# Side-chain changes in an antibody Fv against a Xanthobacter KTSC domain-containing protein

Target: MNALAQPIVPAAEVSATDDVLIHVRFAPNADIFTIDRLPEGQSGKAWFEHLYANASSYYRTFANGRGFFRIPASVFATL

Starting Fv: VH: QVQLVQSGAEVKKPGASVKVSCKASGYTYTITEMHWVRQAPGQGLEYMGWINTNKGIANYAQKFQGRVTMTRDTSISTVYMEVRRLRSDDTAVYYCATLSSPLGVWGQGTLVTVSS VL: DIVMTQSPSSLSASVGDRVTITCRASQNVEEFLHWYQHEPGKAPKLLIYAVDSLGGGVTSRFSGSGSGTDFTLTISTLQPEDFATYYCLQEDSDSSTFGGGTKVDIK

The two are predicted to dock like this:
Amino acid sequence: MNALAQPIVPAAEVSATDDVLIHVRFAPNADIFTIDRLPEGQSGKAWFEHLYANASSYYRTFANGRGFFRIPASVFATL
Amino acid sequence: QVQLVQSGAEVKKPGASVKVSCKASGYTYTITEMHWVRQAPGQGLEYMGWINTNKGIANYAQKFQGRVTMTRDTSISTVYMEVRRLRSDDTAVYYCATLSSPLGVWGQGTLVTVSS
Amino acid sequence: DIVMTQSPSSLSASVGDRVTITCRASQNVEEFLHWYQHEPGKAPKLLIYAVDSLGGGVTSRFSGSGSGTDFTLTISTLQPEDFATYYCLQEDSDSSTFGGGTKVDIK
């Protein structure tokens, strides 16, 4: 079965509109200050390490201790 | 199913305070930050600040320093935003927002009317 | 605070038109520039994150471009549901500011 869902807009690929965005803010000491979609009971560090181990190709680093993952929904569902 | 539900509309007199709540529901994960934005009648969106919900540390926009306090109660997945010493120009719809930063999921808005 | 100058403040357009909206930052905001759609009576909706990344569920008719201080939101083929007010938001390390908004009305 095709991994892509039926497009909502005929001219565009679906994967860009289905992505899960996970923003990460690092504290100045490099600890995780905030991270999106944190599973209950997990530390931010554990969650980031899990995401990075499994989805690092979708991760972008920004200045000032910021980063985000842009993970296709089908990939995110396997994490 | 994921939603942010805010407390109901408020009518206040100048000089009073208002405290708006924002409760997260339908999430299977912990929300670690919550943002607040307001819109006065006929005006654009105005950013107010955000709170780290795990540590309880808030960052306020300069205009609101000293008048706004953000707090949270993690036991009920709720954050609060309080504006003190209200003026008529604080009349606005106040929104909370989180998830898939920045501001990916928004509450329904809370109208606060400040009138004499 | 970083001042965001958004233009135009309003425009009239027809279904099918290509619409472009710009934001200029008073200082370099790198890629921390986001776009929101706001219909009266509804909560705002994230359209574009980090200059050019589509938000979840957002049609590819929307696109973003730019860098540093100058940014553009484009609607390639305007649809009836796109008549709304659009805002850019800069997000630096401590604080954020919205642009003044662009109201897109039916012609």
């Amino acid at each position: 079965m095709n991994a892509l869902a039926q497009p909502i807009v005929p001219a565009a690929e679906v994967s860009a509109t289905d992505d899960v965005l996970i923003h990460v803010r690092f504290a100045p000491n490099a600890d995780i200050f905030t991270i999106d979609r944190l599973p209950e009971g997990q530390s931010g560090k554990a969650w980031f390490e899990h995401l990075y181990a499994n989805a690092s190709s979708y991760y972008r680093t920004f200045a000032n201790g910021r980063g985000f993952f842009r993970i296709p929904a089908s990939v995110f569902a396997t994490l | 199913q994921v939603q942010l539900v805010q407390s109901g509309a408020e009518v206040k007199k100048p000089g009073a305070s208002v405290k708006v709540s924002c409760k997260a529901s339908g999430y299977t994960y912990t929300i670690t930050e919550m943002h607040w934005v307001r819109q006065a009648p006929g005006q654009g969106l105005e950013y107010m600040g955000w709170i780290n919900t795990n540590k309880g540390i808030a960052n306020y926009a300069q205009k609101f320093q000293g008048r706004v306090t953000m707090t949270r109660d993690t036991s009920i997945s709720t954050v609060y935003m309080e504006v003190r010493r209200l003026r008529s120009d604080d009349t606005a719809v106040y929104y909370c927002a989180t998830l898939s930063s920045p501001l990916g999921v928004w509450g329904q808005g809370t109208l606060v009317t400040v009138s004499s | 605070d970083i001042v965001m100058t958004q233009s135009p403040s309003s425009l009239s357009a027809s279904v099918g038109d290509r619409v472009t909206i710009t934001c200029r930052a008073s200082q370099n905001v790198e890629e921390f520039l986001h776009w929101y759609q706001h219909e009266p009576g509804k909560a705002p909706k994230l359209l574009i994150y980090a200059v050019d990344s589509l938000g979840g569920g957002v049609t590819s008719r929307f696109s973003g471009s730019g860098s540093g201080t100058d940014f553009t939101l484009t609607i390639s083929t305007l649809q009836p549901e796109d008549f709304a007010t659009y805002y850019c938001l800069q997000e630096d390390s401590d604080s954020s500011t919205f642009g003044g908004g662009t109201k897109v009305d039916i012609k």

The site on this KTSC domain-containing protein was mostly strand: L21, H23 and R25, the stretch from F33 into the loop at D36 to E40, and R60, F62, R66 and F68. It mixed exposed hydrophobic side chains with several arginines. Binder residues carry a VH or VL label here, and unlabelled residues are the target's. Numbering is sequential along each chain.

All structures and outcomes here were predicted by a model, and none was measured. Each design was built on and compared with the reference, the best design up to that point, initially the starting Fv.

## The central strands and their surroundings

The first design was VH E33->D. The glutamate had formed a salt bridge with R25 and a hydrogen bond with T34, while sitting near the like-charged D36. The change seemed to diminish predicted affinity. Aspartate lost the bonds but remained near D36, and VH N52 lost its packing with T34. Being a methylene shorter, it probably kept the repulsion without reaching the favorable partners.

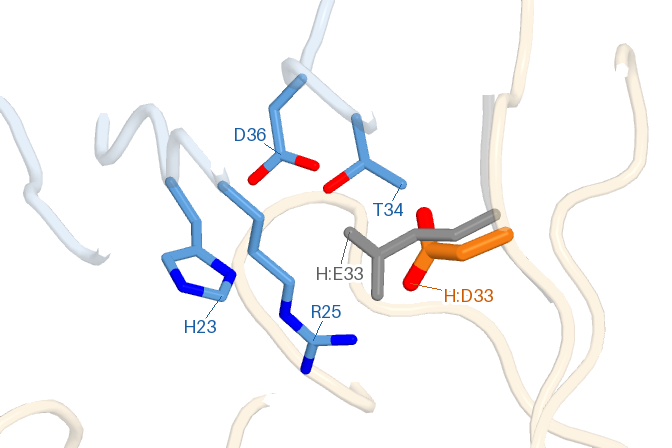
VH E33->D near H23, R25, T34 and D36, with the old side chain gray, the new one orange and the target's residues blue. Here and below, any dashes link polar atoms that lie close in one sampled model; some don't hold up in repeat predictions, and the text doesn't count them.

Next came VH L99->M/S101->T with VL S53->P. VH L99 had brushed D36 and R37, VH S101 had rested against H23 and bonded to D36 through its backbone, and VL S53 had grazed R60, F68 and R70. With these changes, modelled binding appeared unaffected. Methionine found no lasting partner, threonine only skimmed D36, and proline settled against R70. The VL S93 backbone also bonded to R25, so small gains and losses may have cancelled.

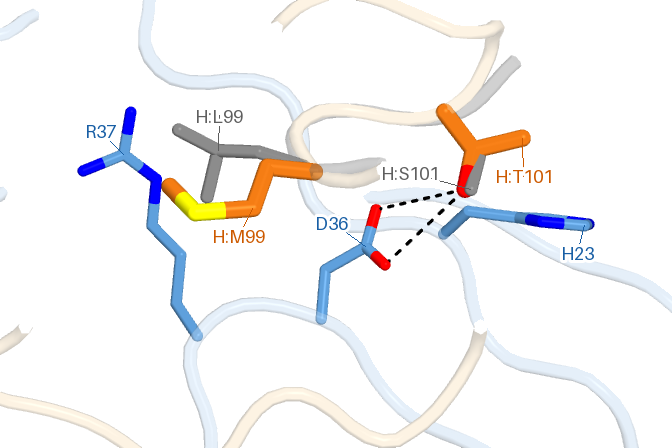
VH S101->T/L99->M with target H23, D36 and R37.

VH S100->L replaced a serine that hydrogen-bonded to the L21 backbone and, through its own backbone, to D36. Predicted affinity afterwards was essentially unchanged. Leucine gave up those bonds and leaned on H23, perhaps an even trade of polar contact for buried surface.

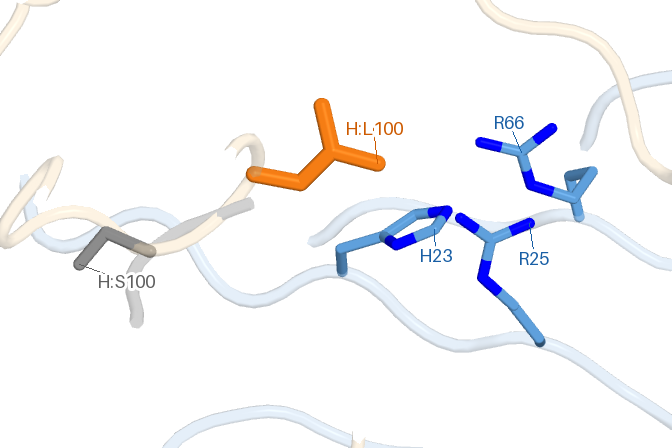
VH S100->L near H23, R25 and R66, with the old binder laid onto the new pose.

VL Y49->F removed the hydroxyl from a framework tyrosine lying against L21 and F68. The modelled association was on par with the reference. The ring kept L21 but lost F68, while VH S100 gained a hydrogen bond to D36. The hydroxyl apparently contributed little.

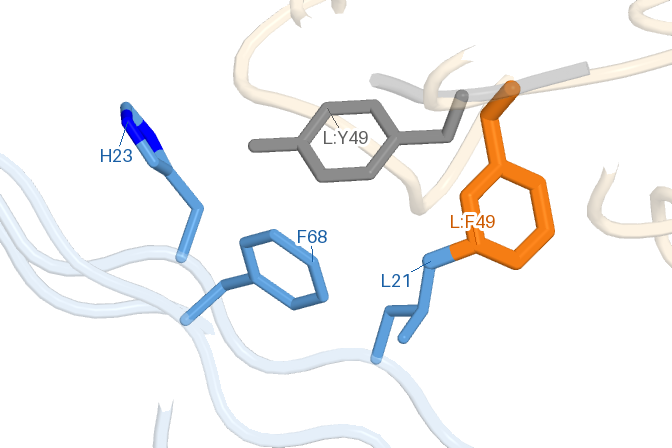
VL Y49->F beside target L21, H23 and F68.

VH E33->H was combined with VL E30->K/E31->Y. Besides the VH glutamate bridging to R25, this replaced VL E30, which touched A63, and VL E31, which paired with R60 and lay against F62. The set was expected to lower affinity sharply. The complex could not be modelled reliably, leaving no new contacts to read. Removing acids and adding a lysine plausibly suited this arginine-rich surface poorly, though no single change could be blamed.

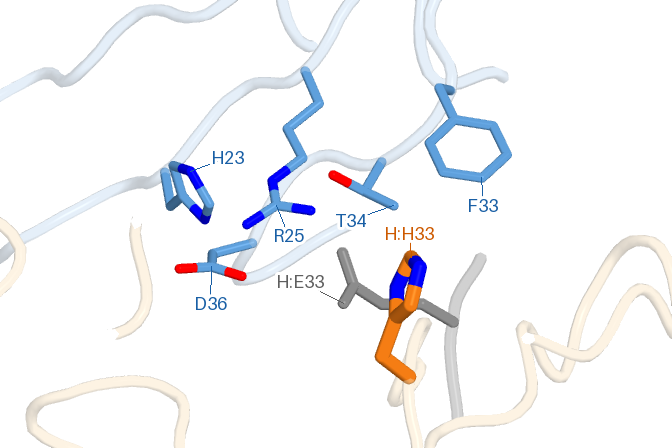
VH E33->H with target H23, R25, F33, T34 and D36.

Another design joined VH E33->D/N52->K with VL E31->S. VH N52 had bonded to the F33 backbone and nestled against F33 and T34, while the glutamates had paired with R25 and R60. Here predicted affinity slipped, and the binder's placement was uncertain. The aspartate had already been unfavorable alone, so the cost of the other changes remained unclear.

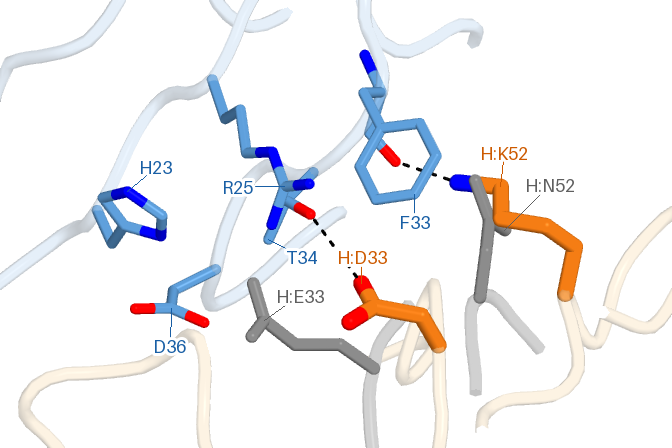
VH E33->D/N52->K with target H23, R25, F33, T34 and D36.

VL S53->P was then made alone, at the serine loosely touching R60, F68 and R70. It seemed to leave predicted affinity intact. Proline again lay against R70, suggesting that the loop tolerated a rigid residue but earned little from that contact.

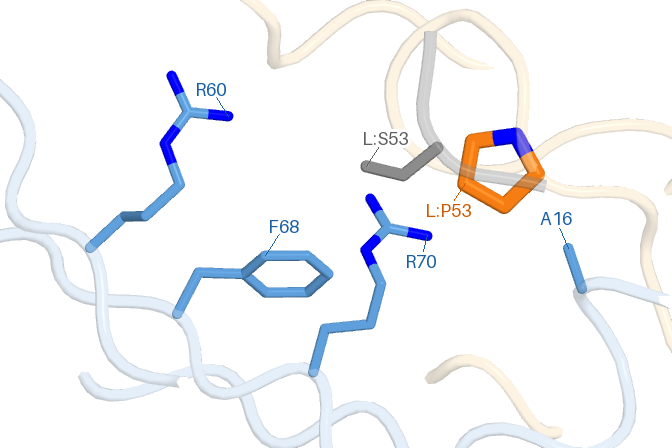
VL S53->P with target A16, R60, F68 and R70.

VH S100->M returned to the serine bonded to L21 and D36. In its presence, computed binding appeared unaffected. Methionine only brushed H23, D36 and F68. Taken with the leucine, this suggested that the serine's hydrogen bonds were dispensable.

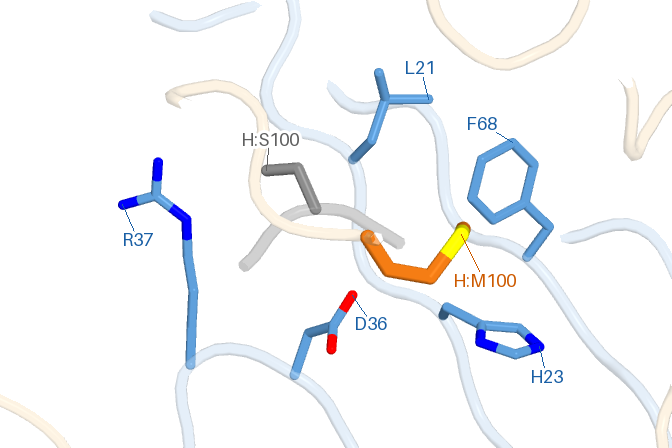
VH S100->M with target L21, H23, D36, R37 and F68.

## The F33 to E40 stretch and its neighbors

VH Y29->Q/T32->H came with VL L54->Q. The tyrosine had lain against R37, the threonine had contacted T34 and L38 and bonded to the I35 backbone, and the leucine had skimmed T17, L21 and R70. Predicted affinity stayed about the same. Histidine preserved the T34 and I35 contacts, while the glutamines touched the target only lightly. The binder shifted, and VH S101 gained a hydrogen bond to D36, but VH W50 and VH N52 left T34 and VL E91 lost its salt bridge to R25. The contacts did not explain why this cost so little.

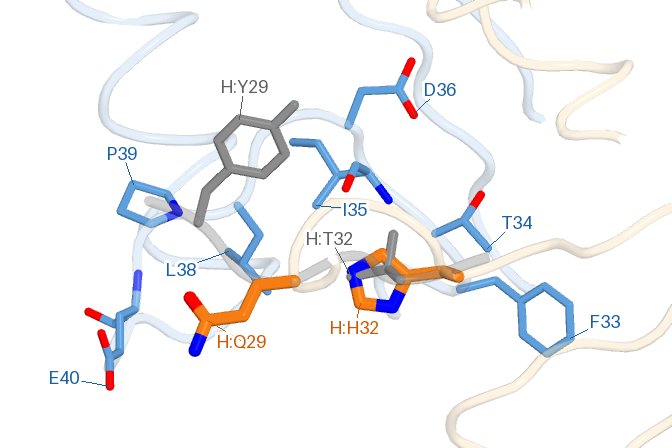
VH T32->H/Y29->Q along the target's F33 to E40 stretch.

VH E33->W/N52->F/L99->M put aromatics in place of the residues bonded to R25, T34 and the F33 backbone, and changed the leucine near D36 and R37. The modelled association was strongly disfavored relative to the reference, and no dependable binding geometry emerged. The methionine had been tolerated in an earlier combination, so suspicion fell on the rings, which could have crowded the strand while removing its polar partners.

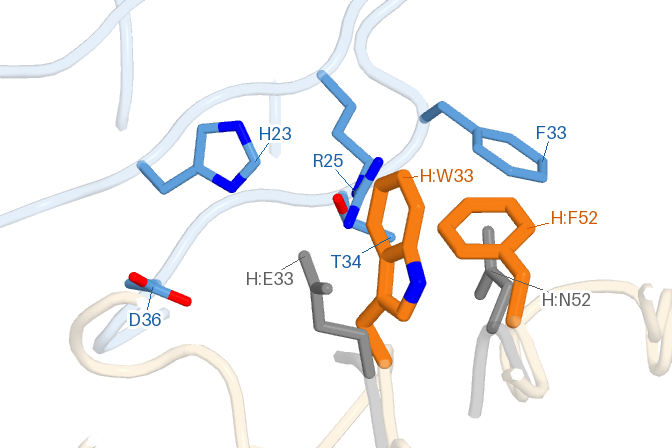
VH E33->W/N52->F near R25, F33, T34 and D36, with the variant laid onto the earlier design's pose.

VH Y29->D/W50->H/L99->D altered the tyrosine on R37, the tryptophan covering R25, F33 and T34, and the leucine near D36 and R37. This was expected to lower affinity greatly. The model could not place the binder with confidence. Shrinking the tryptophan and putting an acid near D36 were both plausible causes, and the design did not separate them.

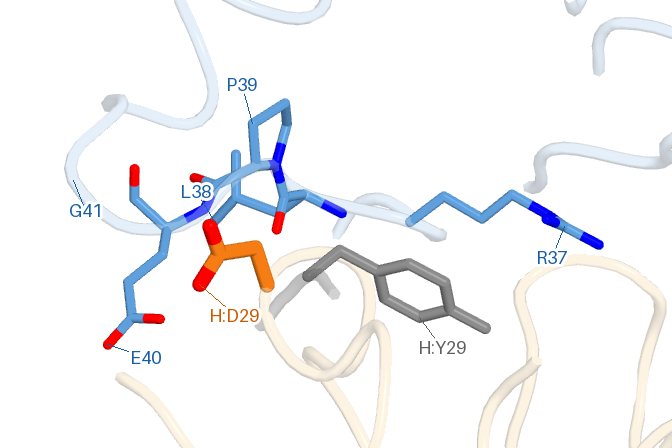
VH Y29->D near target R37 to G41, with the variant laid onto the earlier design's pose.

## CDR-L3, CDR-H3 and the arginines

VL S93->N changed a serine that had only grazed R66. With this change, predicted affinity climbed, and the design became the reference. The binder repositioned, with asparagine hydrogen-bonding to R25 and the N64 backbone and lying against R66. An amide reaches farther than a hydroxyl and can donate and accept through separate groups, which likely let it link these partners.

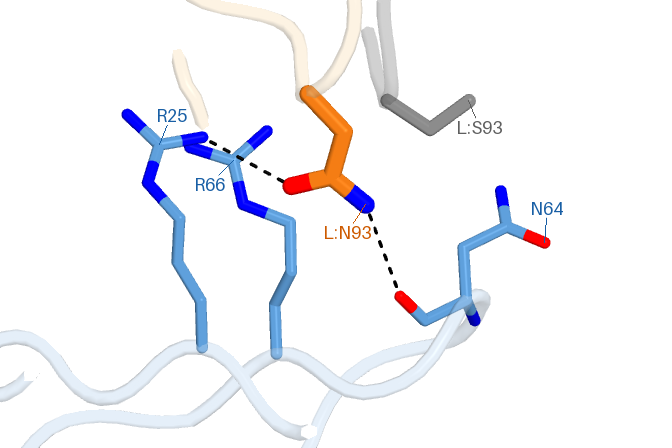
VL S93->N with target R25, N64 and R66.

On that background, VL E91->H replaced a glutamate that formed salt bridges with R25 and R66 and a backbone hydrogen bond to R66. It seemed to diminish predicted affinity. Histidine kept the backbone bond and hydrogen-bonded to R25, but the binder moved and VL E30 lost A63. The ring may have fitted awkwardly between the arginines, with too little gained to offset the lost charge.

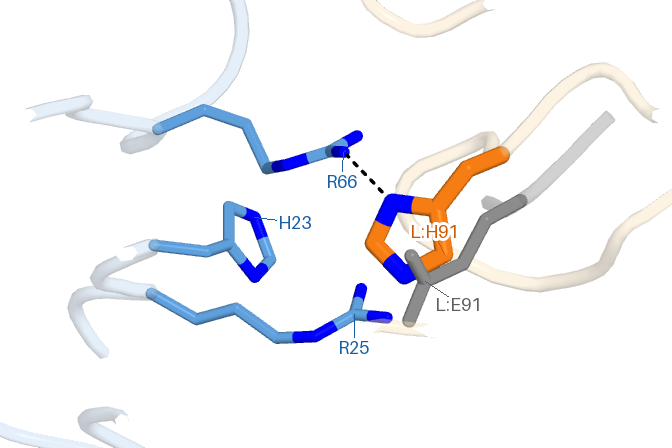
VL E91->H with target H23, R25 and R66.

VH P102->D was combined with VL E30->D/E91->T. The proline had rested on L21, VL E30 had touched A63 and bonded to its backbone, and VL E91 had bridged R25 and R66. In their presence, modelled binding appeared greatly enhanced, and this became the reference.

In the shifted complex, VH D102 stayed against L21, bonded to its backbone and formed a salt bridge with R37. VL D30 lay against F62, and VL T91 kept only the backbone bond to R66. VH Y29 gained a hydrogen bond to R37, VL F32 reached F68, and VL D52 paired with R70, while VL N93 lost its bonds to R25 and N64. The new charge pairs plausibly outweighed those lost, but the credit belonged to the three changes together.

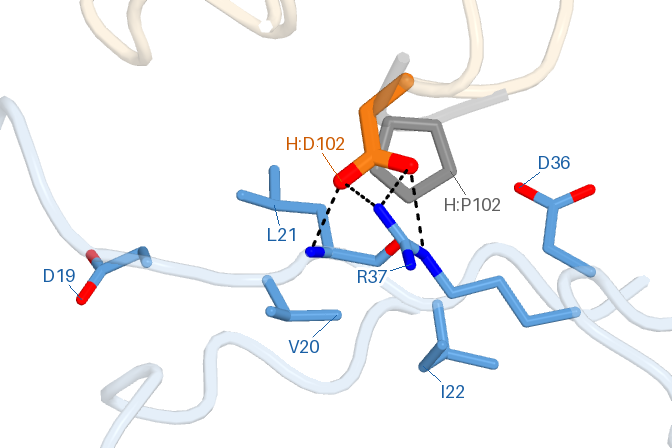
VH P102->D with target D19 to I22, D36 and R37.

## The CDR1 loops and the hydrophobic surfaces

VH Y29->F came with VL F32->I/Y49->H. VH Y29 had bonded to R37 and lain against R37 and L38, VL F32 had covered F62, R66 and F68, and VL Y49 had contacted L21 and F68. Predicted affinity afterwards was much reduced. Both new VL residues lost F68, and VH F29 had no persistent contact. As the binder shifted, VH T28 took over L38 from VH T30, and VH T32 left T34. Uncovering F68 while loosening CDR-H1 could account for the drop, although the individual costs were unknown.

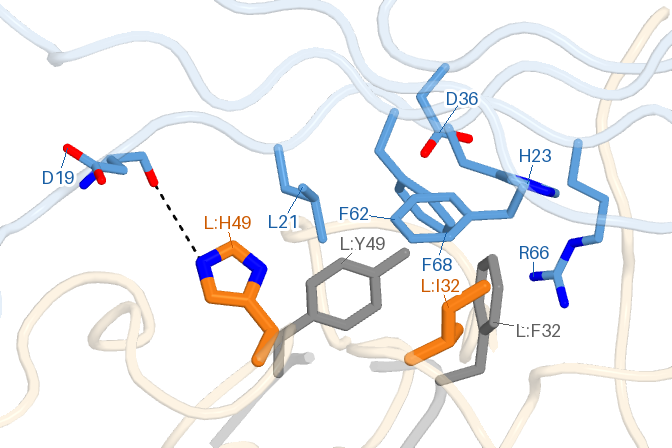
VL F32->I/Y49->H with target residues including L21, F62, R66 and F68.

VH T28->I changed a threonine lightly touching L38, P39 and E40. The computed association was on par with the reference, which was retained. A backbone-to-backbone hydrogen bond with E40 appeared, while VH Y29 lost its bond to R37. The side chain itself seemed to matter little at this edge.

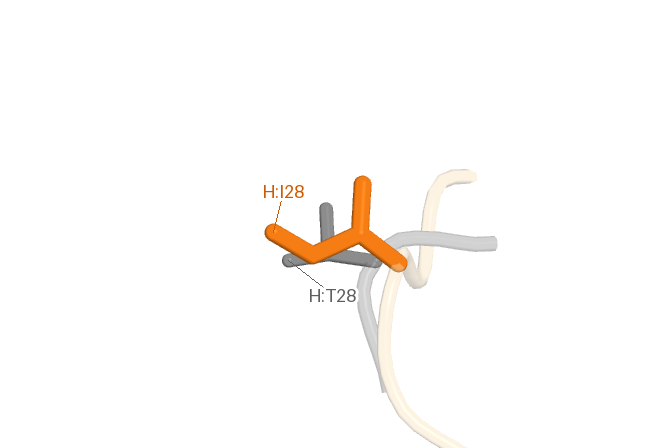
VH T28->I, with no target residue close enough to be drawn.

VH T32->I/S100->F was paired with VL F32->H. The threonine had contacted T34 and L38 and bonded to the I35 backbone, the serine now only skimmed H23, R25 and D36, and the phenylalanine had covered F62, R66 and F68. The set was expected to lower affinity. Isoleucine kept its packing but lacked a hydroxyl for I35, VH F100 met H23, and histidine exchanged F68 for a bond to the A63 backbone. The binder moved, costing VH D102 its bond to L21 and CDR-H1 some contact with L38. These losses probably outweighed the gains.

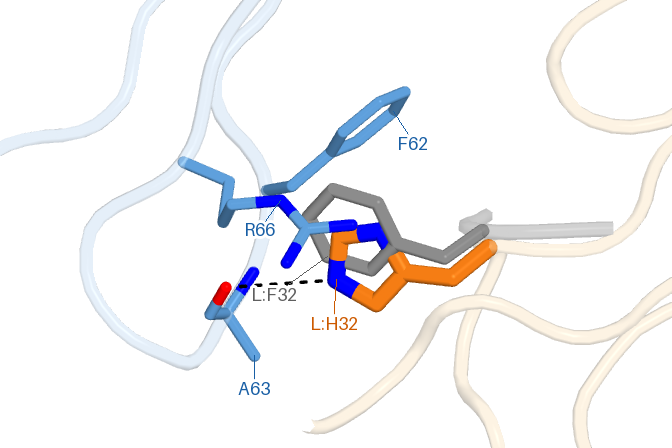
VL F32->H near F62, A63 and R66, with the old binder laid onto the new pose.

## What this target wants from a binder

The best design carried VH P102->D with VL E30->D/E91->T/S93->N. Its predicted binding was far better than the starting Fv's, with moderate confidence in the interface.

Final Fv: VH: QVQLVQSGAEVKKPGASVKVSCKASGYTYTITEMHWVRQAPGQGLEYMGWINTNKGIANYAQKFQGRVTMTRDTSISTVYMEVRRLRSDDTAVYYCATLSSDLGVWGQGTLVTVSS VL: DIVMTQSPSSLSASVGDRVTITCRASQNVDEFLHWYQHEPGKAPKLLIYAVDSLGGGVTSRFSGSGSGTDFTLTISTLQPEDFATYYCLQTDNDSSTFGGGTKVDIK

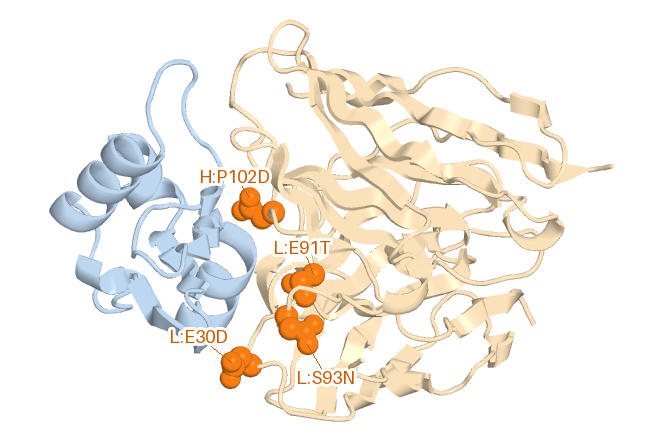
The whole final complex, with the target pale blue, the binder pale orange and the side chains that differ from the start as orange spheres.

The predictions favored acids placed within reach of the arginines: VH E33 and VL D94 at R25, VH D102 at R37, VL E31 at R60 and R70, and VL D52 at R70. Geometry counted as well as charge, since even aspartate at VH 33 was unfavorable, while VL E91 could give way to threonine in the right combination. Asparagine at VL 93 helped on its own, although its hydrogen bonds did not survive the later shift.

The favored interface also kept aromatic cover, with VH W50 over R25, F33 and T34, VL F32 over F62 and F68, and VL Y49 over L21 and F68. Small polar residues, VH T30, VH T32 and VH N52, bonded to the target's backbone between F33 and L38. VH 28, VH 100 and VL 53 tolerated the single changes tried, without predicted gain.

The predictions argued against replacing VH E33 or putting histidine at VL 91. On the weaker evidence of combined changes, they also argued against stripping the CDR-L1 acids, putting large residues at VH 52, and shrinking VH W50 or VL F32.